Engineer: Which surface does our nanobody cover on its target, the F5/8 type C domain-containing protein from a Paenibacillus species?

The target sequence is MNQYRTLKYKTSTNPGSNETVNMPSIETAAWNNMRGKVVSNQTGTLNLQQSDDGTTWDTLTTVSISASTPVKFNEPCCAAYFRVQYVNGAIAATVFRLSIYADPYS

The starting nanobody is EVQLQESGGGLVQAGGSLRLSCAASGSLSRFLFTGWYRQAPGKQREVVAVITIDGIPDYVDSVKGRFTISRDNAKNTVYLQMNSLKPEDTAVYYCNVQFRANPDRQEWGKGTLVTVSS

Structure prediction before any mutation:
Amino acid sequence: MNQYRTLKYKTSTNPGSNETVNMPSIETAAWNNMRGKVVSNQTGTLNLQQSDDGTTWDTLTTVSISASTPVKFNEPCCAAYFRVQYVNGAIAATVFRLSIYADPYS
Amino acid sequence: EVQLQESGGGLVQAGGSLRLSCAASGSLSRFLFTGWYRQAPGKQREVVAVITIDGIPDYVDSVKGRFTISRDNAKNTVYLQMNSLKPEDTAVYYCNVQFRANPDRQEWGKGTLVTVSS
Repeated sequence: MNQYRTLKYKTSTNPGSNETVNMPSIETAAWNNMRGKVVSNQTGTLNLQQSDDGTTWDTLTTVSISASTPVKFNEPCCAAYFRVQYVNGAIAATVFRLSIYADPYS
Repeated sequence: EVQLQESGGGLVQAGGSLRLSCAASGSLSRFLFTGWYRQAPGKQREVVAVITIDGIPDYVDSVKGRFTISRDNAKNTVYLQMNSLKPEDTAVYYCNVQFRANPDRQEWGKGTLVTVSS
């Protein structure tokens, strides 16, 4: 049974000053890892979070975002749920793109 | 609990320089962002500069090229080097931190006054 890398979420909604955005939760059961990229024209931080129950979230990886430099991530699935939490810096973004793909087991 | 102690404010002539320091109680690795805000009399507090946990800075346009934010993880201290100061830079400058474990939580220093005379 072959699966392919599957788009799970994307957004271009600009985060505001100091805004914390919790992206939708993604079930990990069928997937080996989550990949994606983020582009923002303002500084921010990307928290890659996982949860066993969908309500208590642990940040396993934090990545800083510099203005107008694309950032990629690849996070092994270690719990039942995955989400991206984006924390924008003090300057509101006017360009923002984020995408999350799930990779199958090989 | 985090304590933030600002220092380095004072009176300076236009065109001069000052270096502000913010010493944190404990490691800076607890913070997603550390930054400097300022509030001039009769005005709202505004962002001046921020720096991420990984050392990536950002600035408001009015200070770009004149101010530099930096951090020293060994001293748990964040700095704001202010060059080419103008009378409009006169304000109380506040150190601010935003926690990694709970990004909605912020802490503020008590502020340090910077006065730039013409």

Analyst: It covers a patch of strands and loops rich in small, polar residues. The target's Thr43, Gly44 and Thr45 lie centrally, with Thr62 to Ser66 on one side and Val87 to Ile91 on the other. Numbering runs sequentially along each chain, without an antibody scheme. All structures, and all verdicts on whether binding rises, falls or holds, are computed rather than measured.

Engineer: The first round combines Phe33Ile, Gln98Thr and Arg100Asn. The binder's Phe33, in CDR1, lies against the target's Thr43 to Thr45 and Val87 to Gly89. In CDR3, Gln98 grazes Asn18 and Val87, and Arg100 hydrogen-bonds to Thr62. How is affinity affected?

Analyst: Predicted affinity decreases, and no reliable pose emerges. Losing the broad aromatic ring is a plausible cause, but the three changes can't be separated.

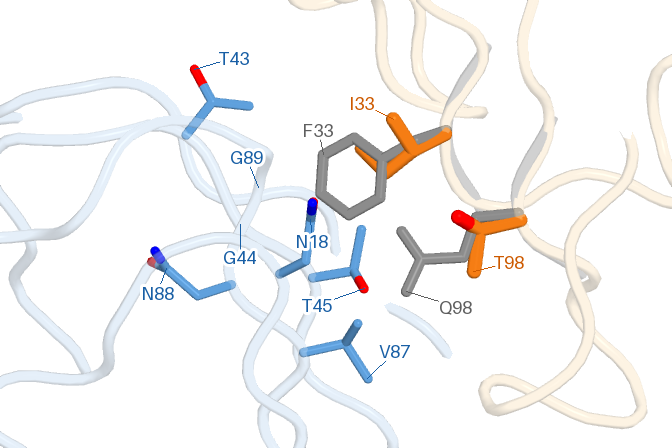
Phe33Ile and Gln98Thr overlaid on the earlier pose near Asn18, Thr43 to Thr45 and Val87 to Gly89, with old side chains gray, new ones orange and target residues blue. Here and below, any dashes link polar atoms that lie close in one sampled model; only those that persist from model to model count as bonds in the text.

Engineer: The binder's Ile53, in CDR2, only brushes the target's Thr62 and Ser64. Does Ile53Phe improve binding, or is it a liability?

Analyst: It improves predicted binding and is carried forward. Phe53 rests against Thr45 and Thr62, and the binder's Val47 and Val60 reach Ile91, although Asp54 and Asp58 give up some hydrogen bonding. The ring probably covers threonine surfaces that isoleucine can hardly reach.

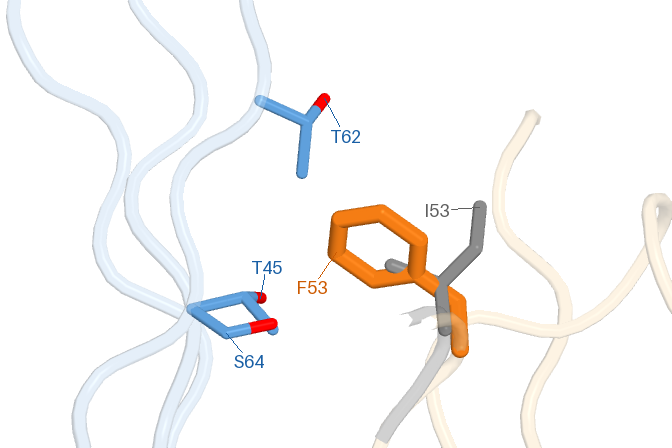
Ile53Phe with the target's Thr45, Thr62 and Ser64.

Engineer: The binder's Thr52 sits against the target's Ser64 and hydrogen-bonds to it. Is Thr52Asn an upgrade or a downgrade?

Analyst: A large predicted downgrade. Asn52 makes only glancing contact with Gly44, Ser64 and Ile65, and the binder's Ile56 slips off Ser64. In these surroundings, the amide apparently fails to replace threonine's hydrogen bond.

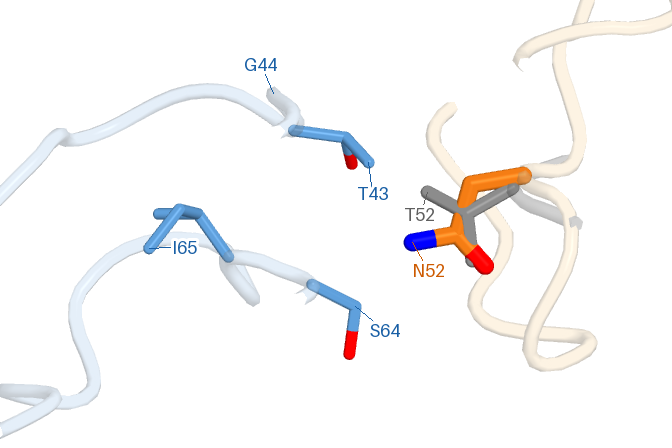
Thr52Asn with the target's Thr43, Gly44, Ser64 and Ile65.

Engineer: In CDR2, Val50 skims the target's Thr43 and Ala90, and Asp54 hydrogen-bonds to Ser64. Should I expect Val50Tyr with Asp54Gly to leave binding intact?

Analyst: Expect a change, much for the worse, with no dependable pose. Glycine removes a hydrogen-bonding side chain and may loosen the loop, while tyrosine adds bulk. This round can't say which matters.

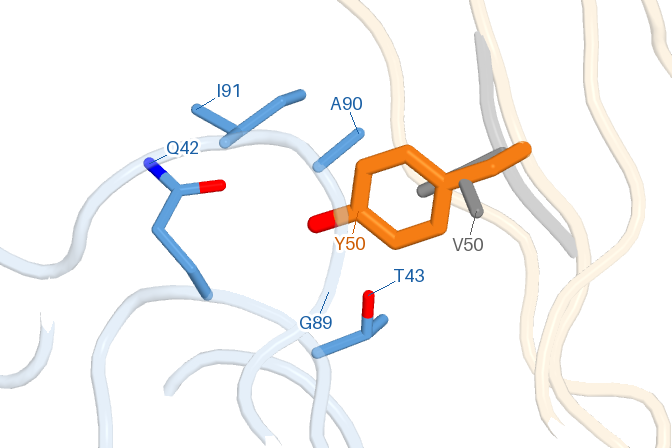
Val50Tyr overlaid on the earlier pose near the target's Thr43, Gly89, Ala90 and Ile91.

Engineer: The binder's Asp58 contacts the target's Gln42, Thr43 and Ile91, and hydrogen-bonds to the Thr43 backbone. Is Asp58Pro an upgrade over the best design so far?

Analyst: No, it's predicted to be far worse, and its placement is uncertain. Proline has no polar side chain or backbone NH and restricts the chain, so it probably disrupts the fit against Thr43.

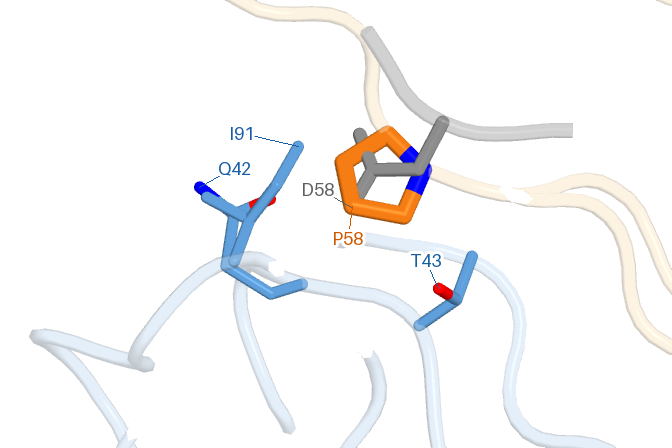
Asp58Pro overlaid on the earlier pose near the target's Gln42, Thr43 and Ile91.

Engineer: Evaluate Phe53Ile with Asp104Tyr. The binder's Phe53 covers the target's Thr45 and Thr62, while Asp104, in CDR3, just reaches Thr20.

Analyst: Computed affinity falls sharply, and the pose shifts. Tyr104 settles against Thr20, but Ile53 merely grazes Ser64. That fits the earlier preference for phenylalanine, though Tyr104 may share the blame.

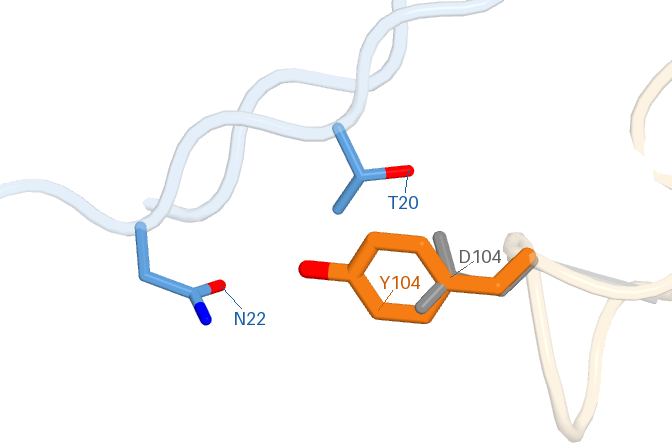
Asp104Tyr with the target's Thr20 and Asn22.

Engineer: The binder's Tyr59 lightly touches the target's Ile91. Does Tyr59Phe help or hurt?

Analyst: Neither; it's neutral in the prediction and isn't kept. Phe59 touches Ile91 just as lightly, suggesting the hydroxyl contributes little. Elsewhere, the binder's Gln98 gains a hydrogen bond to the Asn18 backbone, and Val60 leaves Ile91.

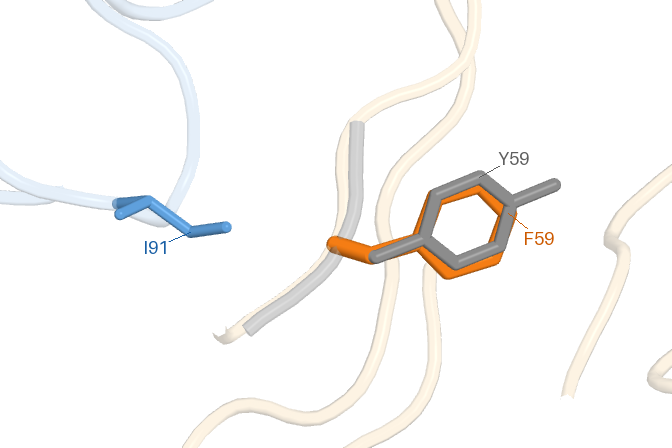
Tyr59Phe with the target's Ile91.

Engineer: With the binder's Phe53 lying on the target's Thr45 and Thr62, is Phe53Met a step up or down?

Analyst: A long step down in predicted binding. Met53 only brushes Thr62 and Ser64. Methionine is hydrophobic too, but its flexible chain seems a poor substitute for a flat ring.

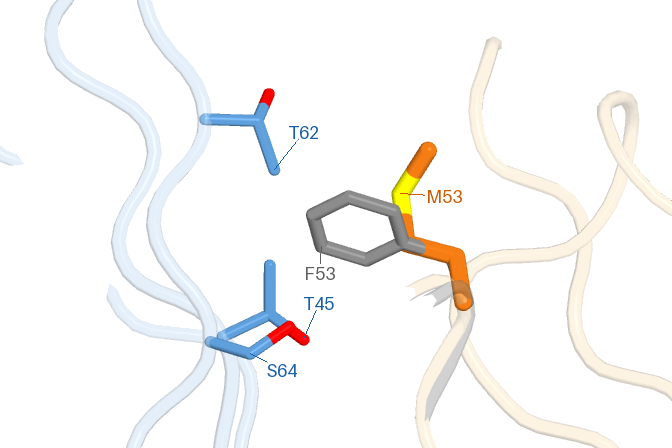
Phe53Met with the target's Thr45, Thr62 and Ser64.

Engineer: Now Val50Tyr comes with Gln98Lys. The binder's Val50 skims the target's Thr43 and Ala90, and Gln98 skims Asn18, Val87 and Asn88. Should I expect binding to hold or change?

Analyst: Expect a change, much for the better, and both are carried forward. Tyr50 hydrogen-bonds to the Thr43 backbone and fits against Thr43, Gly89, Ala90 and Ile91. Lys98 bonds to the Asn18 backbone and leans on Val87, while the binder's Pro57 gains a backbone hydrogen bond to Thr43. Both larger side chains seem to fill underused space, so neither gets sole credit. Tyrosine is evidently acceptable here, which casts suspicion on Asp54Gly in the earlier pairing.

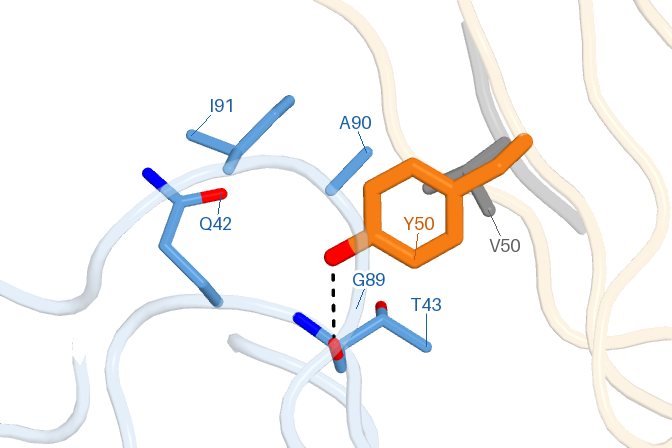
Val50Tyr with the target's Gln42, Thr43, Gly89, Ala90 and Ile91.

Engineer: The binder's Pro57 now bonds through its backbone to the target's Thr43. Is Pro57Glu an upgrade over the best design so far?

Analyst: No, it's a large predicted downgrade. Glu57 hardly meets Thr43 and the backbone bond disappears, although the binder's Tyr50 and Asp58 gain hydrogen bonds. Proline's rigidity may help hold this stretch in shape.

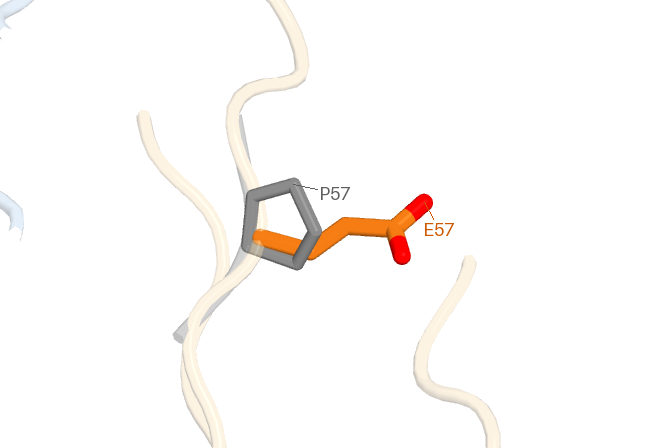
Pro57Glu, with no target residue close enough to be drawn.

Engineer: The binder's Asp54 hydrogen-bonds to the target's Ser64. What does Asp54Glu do to affinity?

Analyst: Modelled affinity decreases. Yet Glu54 lies against Ser64 and bonds to both its side chain and backbone, so the contacts don't explain the loss. Ordering a longer, more flexible side chain may carry a cost.

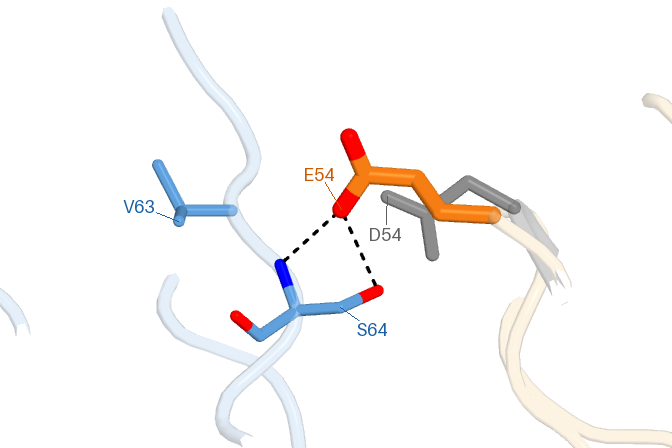
Asp54Glu with the target's Val63 and Ser64.

Engineer: Next come Thr52Asn, Ile56Ala and Pro103Ile together. The binder's Thr52 contacts the target's Thr45 and bonds to Ser64, Ile56 lies on Thr43, Ser64 and Ser66, and Pro103 rests on Val87. Improvement or liability?

Analyst: A predicted improvement, and all three are carried forward. Asn52 meets Thr43 and hydrogen-bonds to Ser64 and the Gly44 backbone. Ala56 keeps only Ser66, and Ile103 touches Thr20. The binder's Phe53 extends onto Val63 and Ser64, while Asp54 and Tyr37 lose their bonds to Ser64 and Asn18, respectively.

Asparagine alone fared badly earlier, so context appears to matter. The smaller Ala56 may give it room, but Tyr50 and Lys98 have also arrived since, and no change is isolated.

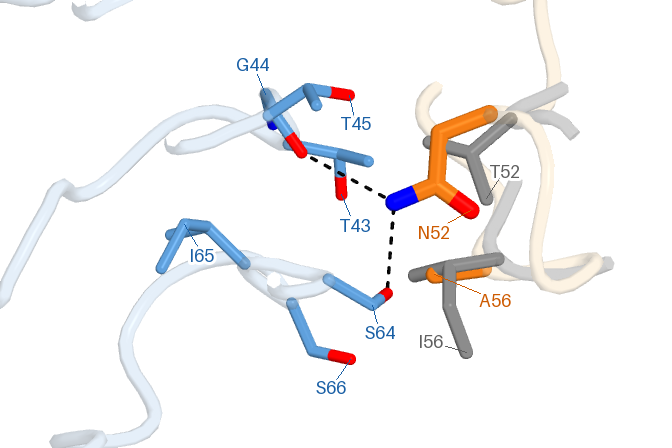
Thr52Asn and Ile56Ala with the target's Thr43 to Thr45 and Ser64 to Ser66.

Engineer: The binder's Ala56 touches the target's Ser66. Is Ala56Gln an upgrade or a downgrade?

Analyst: Neither; it's predicted to be a sideways move, so alanine stays. Gln56 keeps the contact and adds a hydrogen bond to Ser66, which may be worth little more than the bonds to water it replaces.

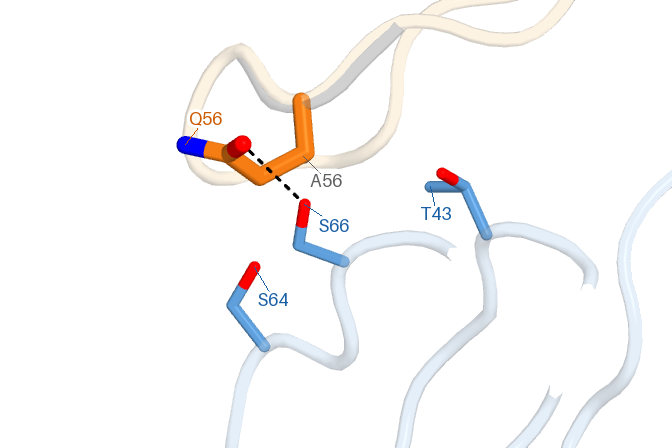
Ala56Gln with the target's Thr43, Ser64 and Ser66.

Engineer: The binder's Phe53 now spans the target's Thr45, Thr62, Val63 and Ser64. Should I expect Phe53Leu to leave binding intact?

Analyst: Expect it to weaken. Leu53 only grazes Thr45 and Thr62. Like isoleucine and methionine, it seems unable to match the ring's coverage.

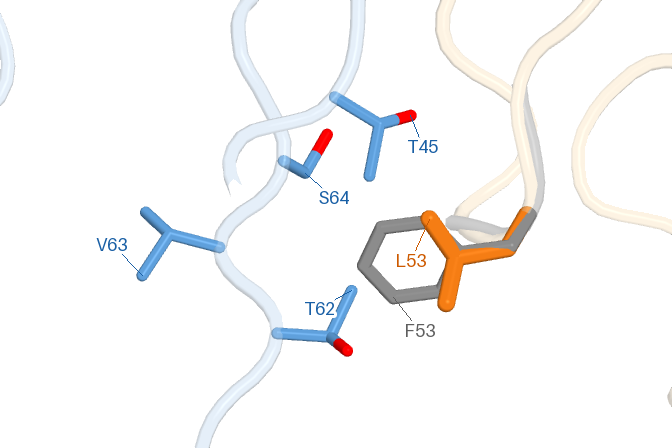
Phe53Leu with the target's Thr45 and Thr62 to Ser64.

Engineer: Consider Leu32Phe, Asn52Leu and Ala56Ile. The binder's Leu32 sits on the target's Thr45 and Val87, Asn52 meets Thr43 and bonds to Gly44 and Ser64, and Ala56 touches Ser66. Does this beat the best design so far?

Analyst: No, it's a large predicted downgrade, without a trustworthy pose. Leucine can't make asparagine's side-chain hydrogen bonds, and the added bulk at 32 and 56 may crowd the interface. Any of these could be responsible.

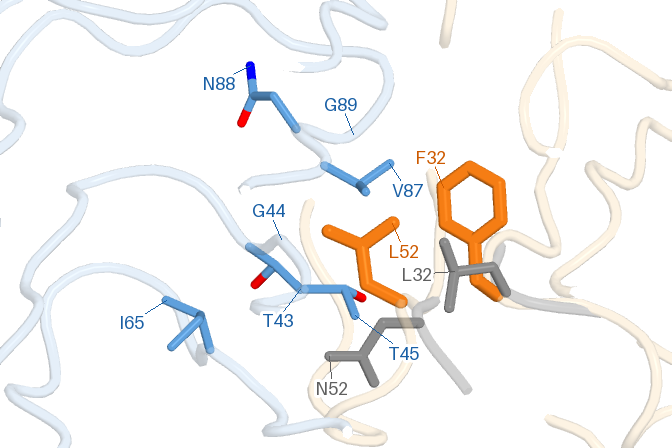
Asn52Leu and Leu32Phe overlaid on the earlier pose near the target's Thr43 to Thr45 and Val87 to Gly89.

Engineer: Evaluate Leu32Ile, Tyr50Leu and Tyr59His. The binder's Leu32 contacts the target's Thr45 and Val87, Tyr50 bonds to Thr43 and covers Gly89 to Ile91, and Tyr59 brushes Ile91.

Analyst: Predicted affinity drops steeply, and no convincing pose forms. Tyr50 has the most contact to lose, but this combination can't single it out.

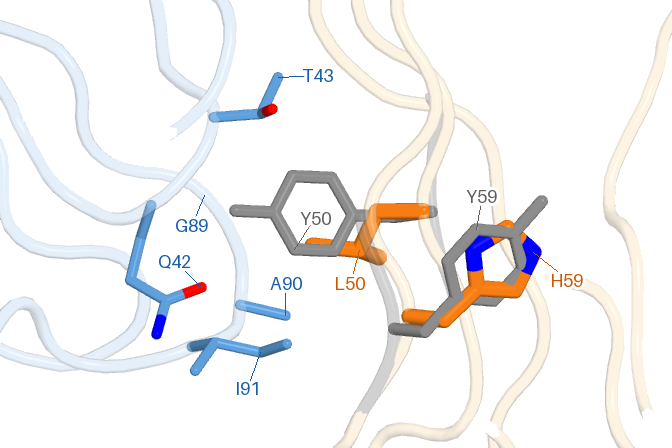
Tyr50Leu and Tyr59His overlaid on the earlier pose near the target's Gln42, Thr43 and Gly89 to Ile91.

Engineer: Take Tyr50Leu alone, replacing the binder's ring between the target's Thr43 and Gly89 to Ile91. Does it help or hurt?

Analyst: It's a severe liability in the prediction, again leaving the pose unresolved. So the modelled interface depends on Tyr50. Leucine lacks both the ring and the hydroxyl, and probably can't bridge those loops.

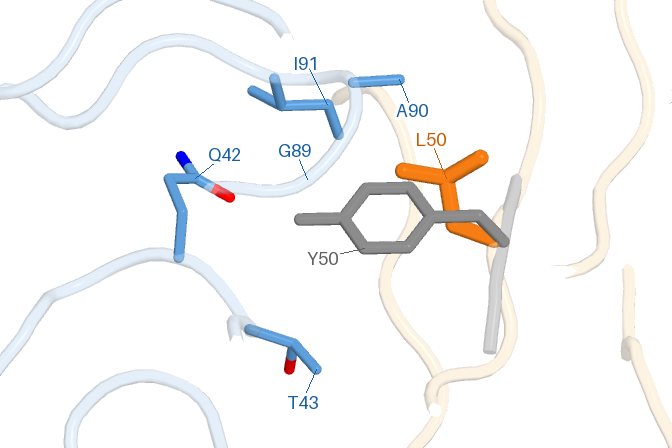
Tyr50Leu overlaid on the earlier pose near the target's Thr43 and Gly89 to Ile91.

Engineer: What about Leu32Val, Pro57Ala and Tyr59His? The binder's Leu32 rests on the target's Thr45 and Val87, Pro57's backbone bonds to Thr43, and Tyr59 skims Ile91. Upgrade or downgrade?

Analyst: A large computed downgrade. All three replacements keep those contacts, and although the binder's Asp58 leaves Ile91, other contacts appear, so the cause is unclear. Lost rigidity at 57 would fit the Pro57Glu result, but that is only an inference.

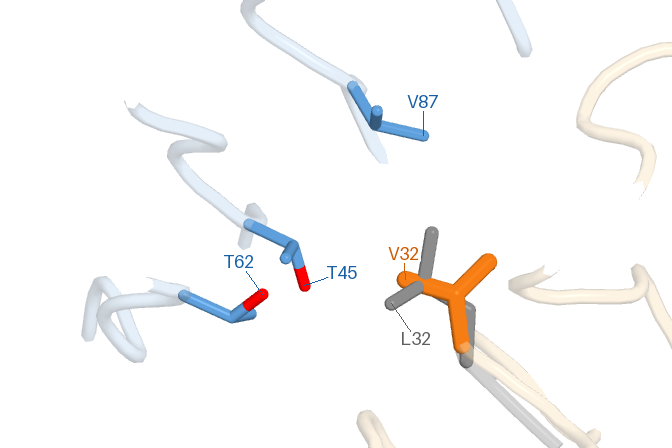
Leu32Val with the target's Thr45, Thr62 and Val87.

Engineer: The binder's Asp58 lies against the target's Gln42, Thr43 and Ile91 and bonds to the Thr43 backbone. Should I expect Asp58Glu to preserve binding?

Analyst: No, expect a large loss. Glu58 keeps Gln42 and Thr43, even adding a bond to the threonine side chain, but loses Ile91. The charge is the same, so length and fit probably matter.

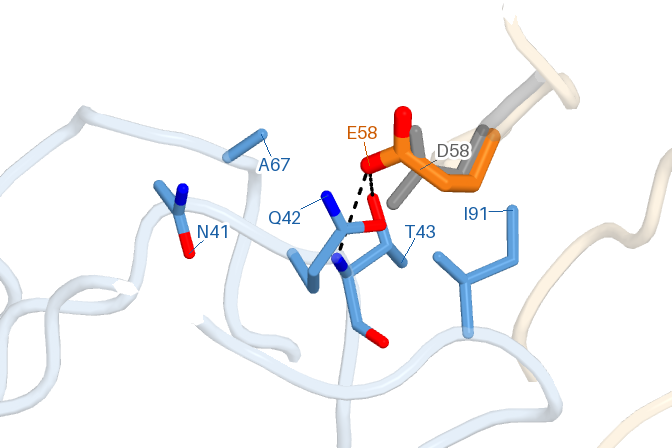
Asp58Glu with the target's Asn41 to Thr43, Ala67 and Ile91.

Engineer: Which design comes out best overall?

Analyst: The one carrying Val50Tyr, Thr52Asn, Ile53Phe, Ile56Ala, Gln98Lys and Pro103Ile. It is predicted to bind far better than the start, with a confidently modelled interface.

Its sequence is EVQLQESGGGLVQAGGSLRLSCAASGSLSRFLFTGWYRQAPGKQREVVAYINFDGAPDYVDSVKGRFTISRDNAKNTVYLQMNSLKPEDTAVYYCNVKFRANIDRQEWGKGTLVTVSS

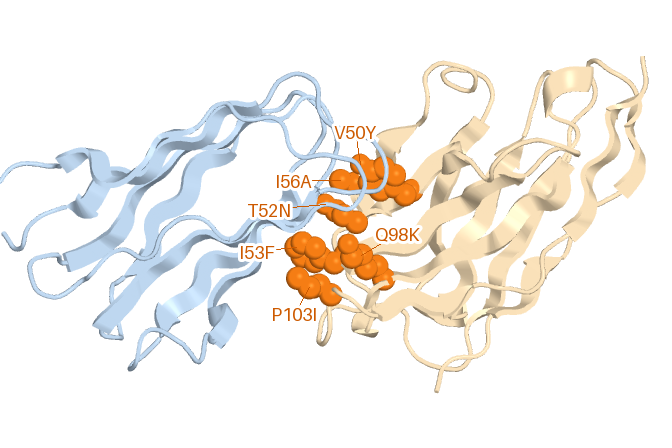
The whole final complex, with the target pale blue, the binder pale orange and side chains that differ from the start as orange spheres.

Engineer: So what does this target want from a binder?

Analyst: The predictions favor aromatic rings across its small side chains, with well-placed hydrogen bonds around Thr43 and Gly44. The binder's CDR2 carries most of the interface. Tyr50 bridges the target's Thr43 and Gly89 to Ile91, and Phe53 covers Thr45 and Thr62 to Ser64. The binder is predicted to do best with short aspartates at 54 and 58 and proline at 57, while Asn52 is favored only alongside other changes. In CDR1, Leu32 and Phe33 cover the target's Val87 region, though neither is tested alone, and neither are Lys98 and Ile103 in CDR3.

Binder position 56 accepts alanine or glutamine, and 59 tyrosine or phenylalanine. The predictions advise against aliphatic replacements for the rings at 50 and 53, lengthening either aspartate, and moving proline out of 57 or into 58. They also caution against judging a change by added hydrogen bonds alone.